# Mutating a nanobody against a bacterial SUI1-related protein

The target is a bacterial translation initiation factor SUI1-related protein: MGTNFEDGWKSDNKDPSTEKMSTEIKEPNKHQLHFAKEKRRGKTVTIVKPFYLVKADLQALLKTLKKKLGTGGTIKENSLEFQGDISNTLRTQLEAEGYRFKI

The starting nanobody, numbered sequentially rather than by an antibody scheme, is: EVQLVESGGGLVQPGGSLRLSCAASGFNIKDDLMYWVRQAPGKGLEWVSEIQGESGTTKYPQSVRGRFTISRDNAKNTLYLQMNSLRPEDTAVYYCAKLLWVKLSETTEETKTVRGQGTLVTVSS

The predicted pose of the binder on its target:
């Protein structure tokens, strides 16, 4: 059961353990991904999120996707961002890697 | 306006078959990824099948593979779910669904899921 732990703050004179969100990890098929897109300086960026992977695995996934899609991309927090309006192709490739999308 | 209307649900005995329909309007189903999802009493949503808009490629979770078949008639703009070898645990409200791009700001959009009102399938002796 993957859950974020948010309840860790305390109201004394110290910062609660608001830590950053917990870094829960899920198997690819337990993900519930969705897309966003943004226009940045006149070009479209396709965003897919949220990933629940250790950083090394997210980096490896990005490398694989960039190679298969032939486009530039980067990681931002628990998201992957890609140049272009490519959500259809990106979904297909992520499903081939075992990921699931939000229903 | 995008609308999805499910139909074809009913009461059926274990081992029986049923075909659900989803009449779509406001878009062409051949262009979009379409799904069936279900919600059993007291449970969350469960993905049941999908069909890719361009390729027509279908996918199923292990729980229904070999028993359920998603298909579409693009001329009628209608999605189907053929359900065979039904079991009591298939009892649920069934929805067809698609993603819709929703504008959040002048520069940002994100996807949300649109579903119809559902059709009830009851599998019981």
């Amino acid at each position: 059961m993957g859950t974020n732990f948010e309840d860790g703050w305390k109201s004394d004179n110290k910062d609660p353990s608001t830590e950053k969100m917990s870094t829960e990890i899920k198997e690819p098929n337990k993900h519930q991904l969705h897309f966003a897109k943004e226009k940045r300086r006149g070009k479209t960026v396709t965003i897919v999120k949220p990933f629940y992977l250790v950083k090394a695995d997210l980096q490896a996934l990005l490398k694989t996707l960039k190679k298969k899609l032939g486009t530039g991309g980067t990681i931002k927090e628990n998201s992957l961002e890609f140049q272009g309006d490519i959500s259809n192709t990106l979904r297909t490739q992520l499903e081939a890697e075992g990921y699931r999308f939000k229903i | 306006e995008v609308q999805l209307v499910e139909s074809g649900g009913g009461l059926v005995q274990p081992g029986g078959s049923l075909r659900l329909s989803c009449a779509a309007s406001g878009f062409n189903i051949k262009d979009d990824l379409m799904y069936w999802v279900r919600q059993a009493p007291g449970k969350g949503l469960e993905w049941v099948s999908e069909i890719q808009g361009e390729s027509g490629t279908t996918k199923y979770p292990q729980s229904v593979r070999g028993r359920f078949t998603i298909s579409r008639d693009n001329a009628k703009n209608t999605l189907y779910l053929q359900m065979n070898s039904l079991r009591p645990e298939d009892t649920a409200v069934y929805y067809c669904a698609k993603l819709l791009w929703v504008k959040l700001s002048e520069t940002t959009e994100e996807t949300k899921t649109v579903r119809g009102q559902g059709t009830l399938v009851t599998v019981s002796s």

All structures and outcomes here come from computational prediction, and none from an assay.

## CDR3 along the target's strand

For the Trp101Arg variant, the interface is predicted to bind far worse. In the starting design, which remains the baseline, Trp101 of the binder's CDR3 loop lies against Phe35, Ala36 and Lys37 on a target strand. With arginine, the binder cannot be placed reliably, perhaps because a flexible, positive side chain replaces a broad ring beside a lysine.

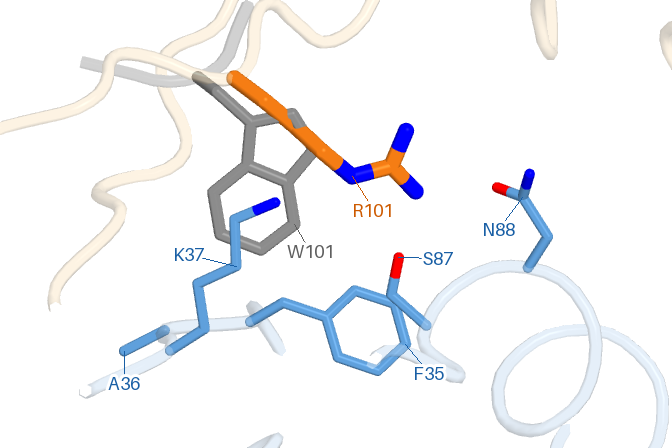
Trp101Arg near target Phe35, Ala36 and Lys37, with the old side chain gray, the new one orange and target residues blue. These views use one predicted model apiece and draw its polar contacts as dashes; the text counts only contacts that most of the models share.

The Glu109Tyr variant is predicted to be a much weaker binder than the baseline. Binder Glu109 rests against target Lys37, and their backbones share a hydrogen bond. Tyrosine could in principle keep that bond, yet no convincing complex emerges, which suggests that the side chain matters too.

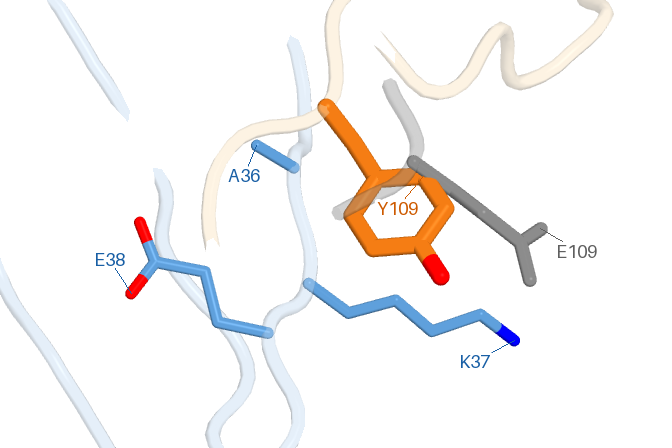
Glu109Tyr beside target Ala36, Lys37 and Glu38.

Thr107Asp with Thr108Lys gives improved binding in the model and becomes the baseline. Binder residue 107 keeps its backbone hydrogen bond to target Lys39 and now also packs against it, while residue 108 stays against target Glu38. Elsewhere, binder Tyr35 gains contact with target Ile103. Both new side chains neighbour an opposite charge, which may help, but this variant cannot separate their effects.

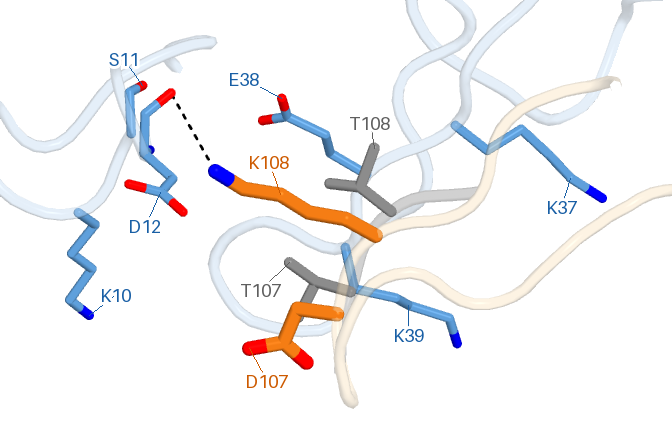
Thr107Asp and Thr108Lys with target Lys37, Glu38 and Lys39.

The binder bearing Lys108Asp and Thr111Ile is expected to engage the target far less tightly than the baseline does. Binder Lys108 normally touches target Glu38, and Thr111 hydrogen-bonds to the backbone of target Phe35 through both its backbone and its side chain. The variant has no dependable binding mode, and either charge repulsion or the missing hydroxyl could be responsible.

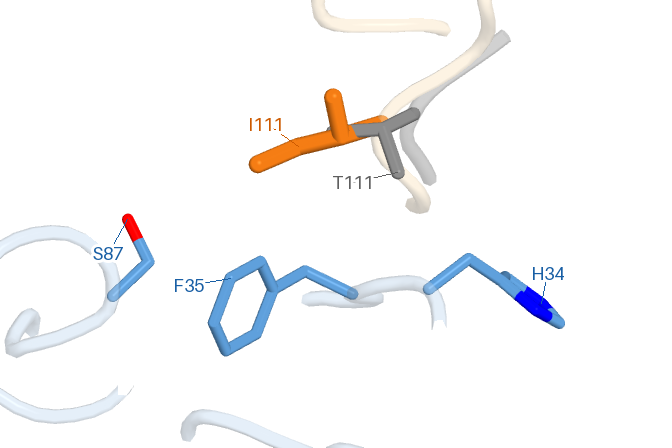
Thr111Ile with target His34, Phe35 and Ser87.

If Glu110Asp and Thr111Ala are applied, predicted binding drops sharply. The first shortens a side chain lying against target Ala36, and the second removes the hydroxyl that bonds to target Phe35. The resulting complex is uncertain, and neither mutation can be blamed alone.

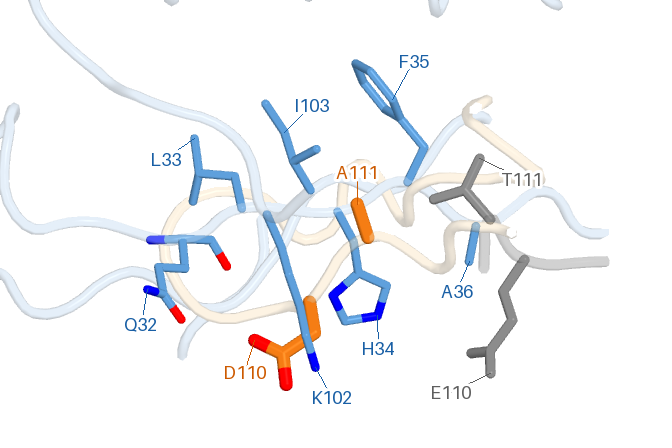
Glu110Asp and Thr111Ala near target His34, Phe35 and Ala36.

For the Glu109Arg variant, modelled binding is far worse. The baseline's backbone pairing with target Lys37 gives way to an unreliable placement. Both arginine and tyrosine remove a negative charge near that lysine, a plausible common cause.

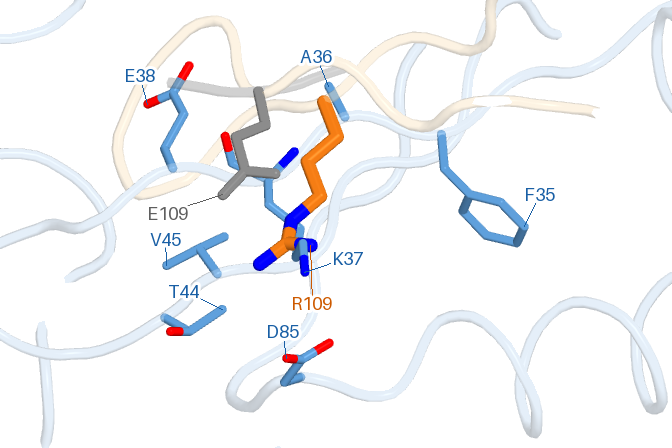
Glu109Arg with target Ala36, Lys37 and Glu38.

The Thr111Glu variant is predicted to be the stronger binder and is carried forward. Glutamate gives up threonine's side-chain hydrogen bond but keeps the backbone pairing with target Phe35, packs against that residue and forms a salt bridge with Arg91 on a target helix. Binder Glu110 shifts from target Ala36 to pack and hydrogen-bond with His34, while binder Tyr35 loses its hydrogen bond to Arg91. The longer, charged side chain seems to repay these losses by reaching both strand and helix.

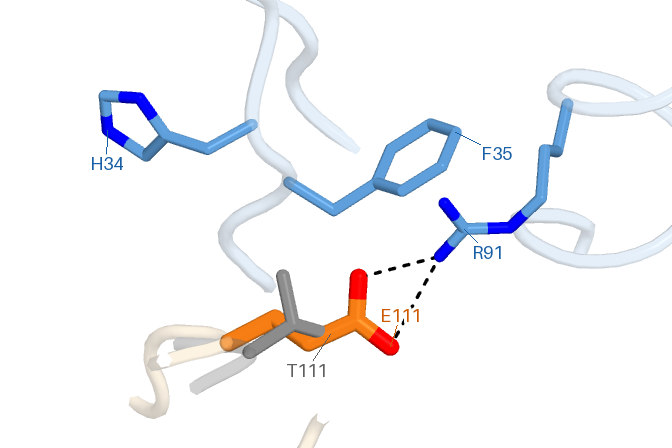
Thr111Glu with target His34, Phe35 and Arg91.

## CDR2 and the target's helix

Glu50Lys leaves computed binding essentially unaltered, so the baseline keeps Glu50. This CDR2 glutamate sits near the like charge of target Glu95, and lysine turns the pairing into a salt bridge. The contacts do not explain why that brings no gain, although salt bridges often barely offset the cost of shedding water.

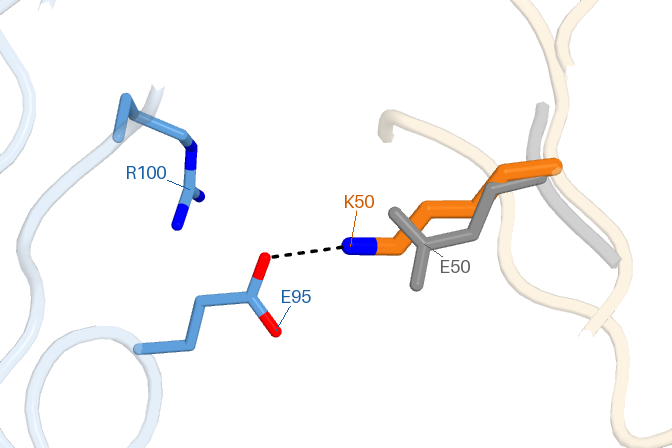
Glu50Lys near target Glu95 and Arg100.

## CDR3 opposite target Lys37 and Glu38

The binder bearing Glu109His is predicted to hold the target much less tightly than the baseline does. Glutamate supports backbone pairing with target Lys37, whereas histidine yields no trustworthy arrangement. Tyrosine, arginine and histidine are all larger than glutamate and none is acidic, so either size or charge could matter.

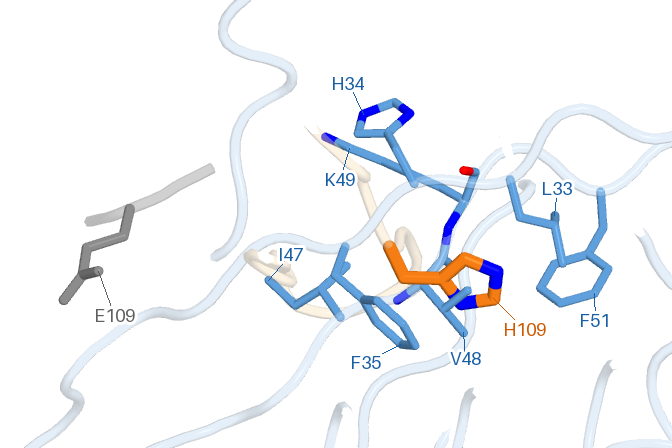
Glu109His with target Leu33, His34 and Phe35.

If Lys108Asn is applied, expected binding falls steeply. Lysine lies against target Glu38, but with asparagine the binder finds no well-defined position. Lost charge attraction may contribute, yet it cannot be the whole reason, since the starting design docks with a neutral threonine here.

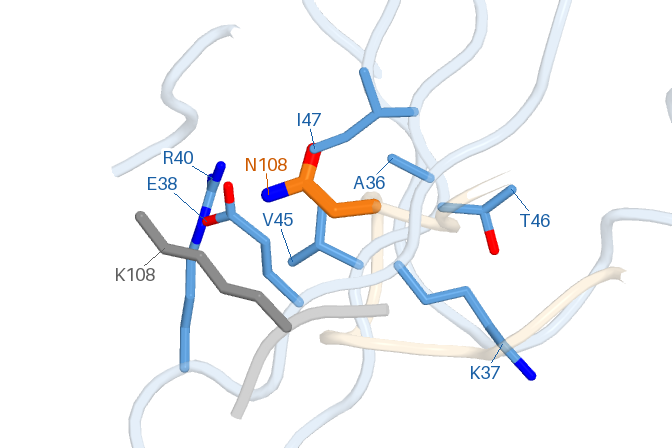
Lys108Asn near target Lys37, Glu38 and Arg40.

For Lys108Asp alone, the interface is predicted to bind far worse, and the complex is again uncertain. Replacing the lysine beside target Glu38 with an acid plausibly adds repulsion. This mutation could account for the earlier result with Thr111Ile, leaving the effect of isoleucine unknown.

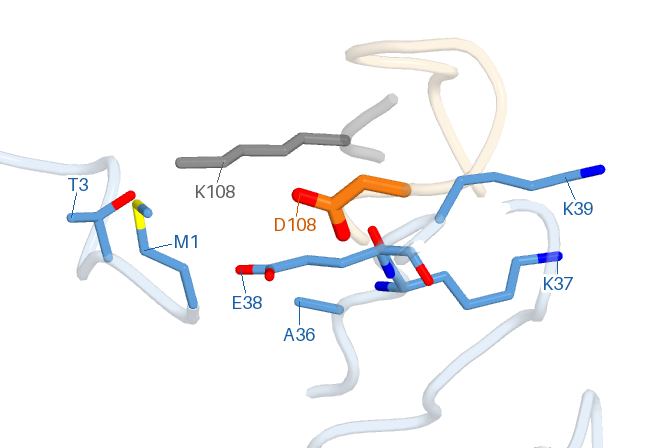
Lys108Asp beside target Lys37, Glu38 and Lys39.

## The target's C-terminus and the neighbouring strand

The Thr113Pro variant is the stronger binder in the prediction and becomes the baseline. Both threonine and proline at this CDR3 position rest against the target's terminal Ile103, so the contacts alone do not explain the gain. Proline may stiffen the loop in a useful shape while offering a compact nonpolar surface.

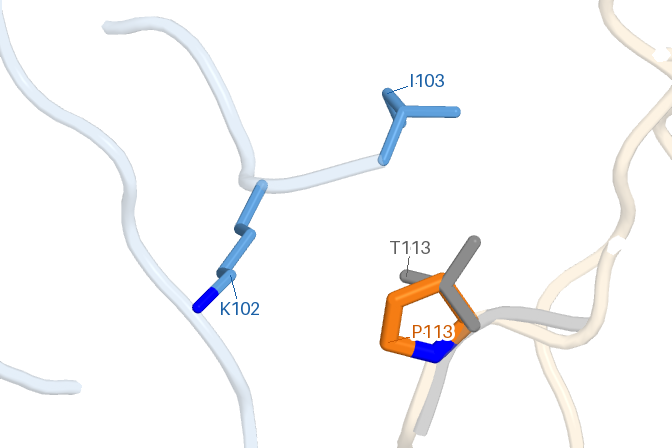
Thr113Pro with target Lys102 and Ile103.

Glu111Tyr gives severely impaired binding in the model. Glutamate pairs with the backbone of target Phe35 and bridges to target Arg91, whereas tyrosine leaves the complex unresolved. Since uncharged threonine is tolerated here, the ring's bulk probably matters beyond the lost salt bridge.

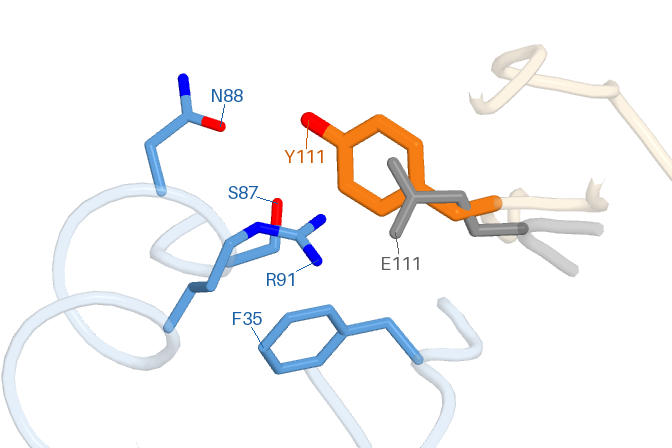
Glu111Tyr among target Phe35, Ser87, Asn88 and Arg91.

The binder bearing Leu99Ile and Trp101Tyr is expected to engage far less tightly than the baseline. Binder residue 99 only grazes the target, at Arg91 and Lys102 before and at Lys102 and Ile103 after. Tyr101 retains target Lys37 but loses Phe35 and Ala36. Binder Glu110 picks up Ala36 and binder Glu111 adds a hydrogen bond to the Phe35 backbone, evidently without compensating.

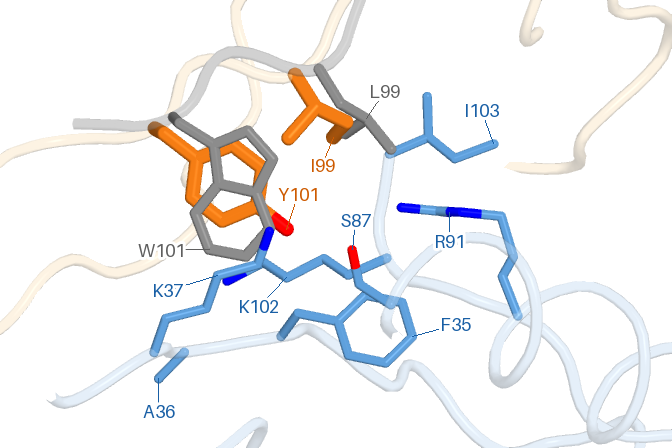
Leu99Ile and Trp101Tyr with target Phe35, Lys37, Lys102 and Ile103.

If Trp101Tyr is applied alone, predicted binding goes down. The smaller ring keeps target Phe35 and Lys37 and hydrogen-bonds to target Ser87, but no longer covers Ala36. Together with the arginine result, this suggests that tryptophan's broad face is what suits the strand. The loss is milder than in the double variant, implying that Leu99Ile adds harm there.

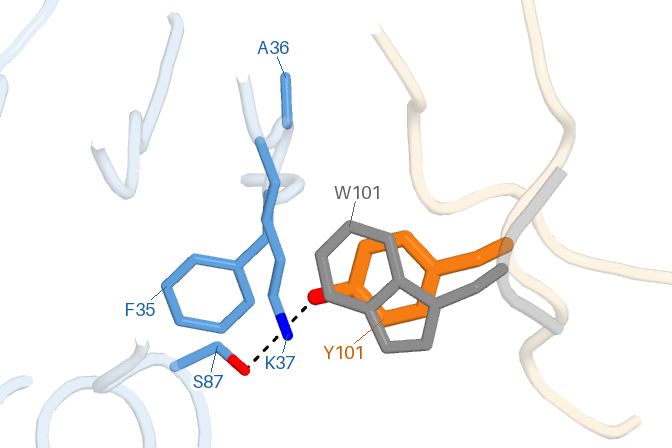
Trp101Tyr with target Phe35, Ala36, Lys37 and Ser87.

The Tyr35Thr variant is modelled as a weaker binder than the baseline. Tyr35, in the binder's CDR1, leans on target Ile103, while threonine makes no persistent contact with the target. It is probably too short to help enclose that hydrophobic side chain.

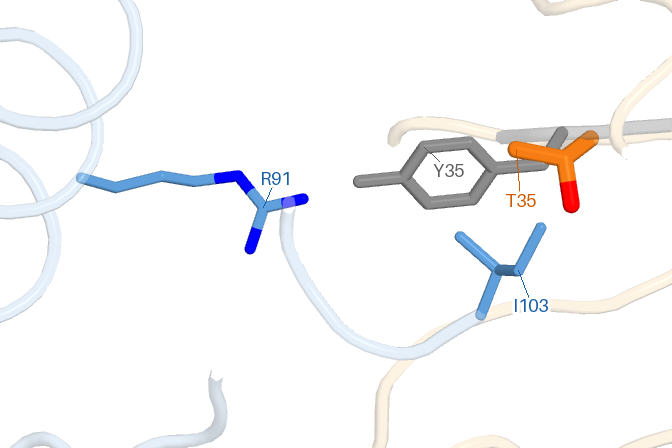
Tyr35Thr near target Arg91 and Ile103.

Asp107Thr leaves predicted binding about the same, and the baseline keeps aspartate. Either residue packs against target Lys39 and pairs with its backbone. This reversion suggests that Thr108Lys supplies most of the earlier joint gain, although other positions have changed since then.

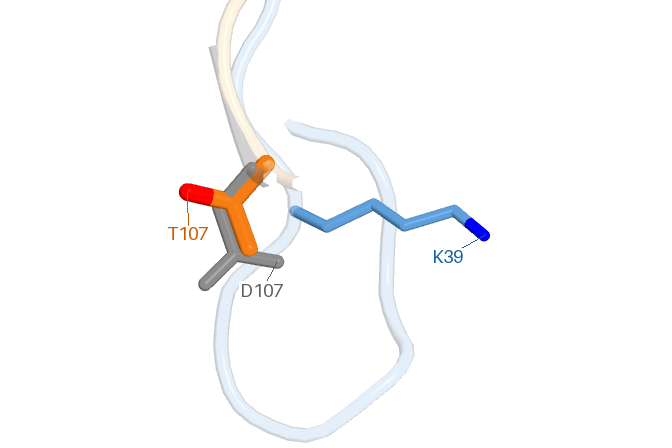
Asp107Thr beside target Lys39.

The binder bearing Pro113Met is predicted to engage less tightly than the baseline. Methionine still touches target Ile103, and binder Leu45 joins it. However, binder Tyr35 and Val37 lose their contact with Ile103, and binder Arg115 loses its hydrogen bond to that residue's backbone. The longer side chain appears to displace the target's terminus.

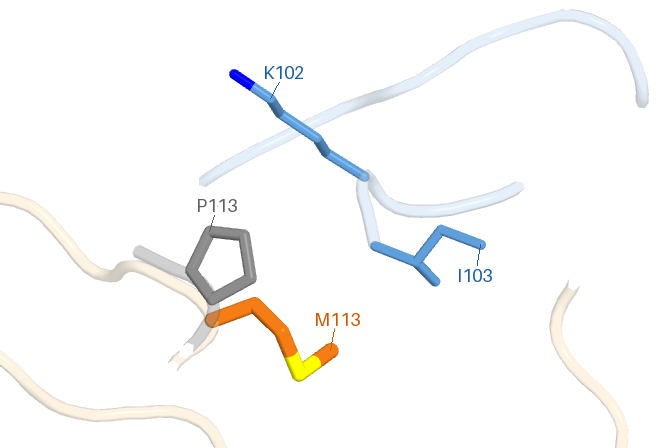
Pro113Met with target Lys102 and Ile103.

## The whole interface

The best design carries Thr107Asp, Thr108Lys, Thr111Glu and Thr113Pro. It is predicted to bind far better than the starting nanobody, with a confidently modelled interface.

Its sequence is: EVQLVESGGGLVQPGGSLRLSCAASGFNIKDDLMYWVRQAPGKGLEWVSEIQGESGTTKYPQSVRGRFTISRDNAKNTLYLQMNSLRPEDTAVYYCAKLLWVKLSEDKEEEKPVRGQGTLVTVSS

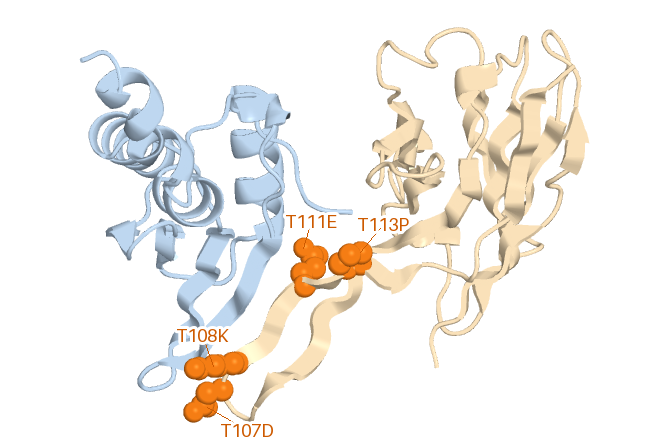
The final complex, with the target pale blue, the binder pale orange and side chains that differ from the start as orange spheres.

The predictions favor a CDR3 that runs along the target's strand, with the backbones of binder residues 107, 109 and 111 paired to target Lys39, Lys37 and Phe35. Along this stretch they favor lysine at 108 beside target Glu38, glutamate at 109, and glutamate at 111 to reach target Arg91. They also favor tryptophan's broad ring at 101, and a compact proline at 113 that surrounds target Ile103 together with binder Tyr35 and Val37.

Binder position 107 accepts threonine or aspartate, and position 50 accepts glutamate or lysine. The predictions argue against asparagine or aspartate at 108, larger nonacidic residues at 109, tyrosine at 111, a smaller ring or a positive charge at 101, a short side chain at 35 and a long one at 113.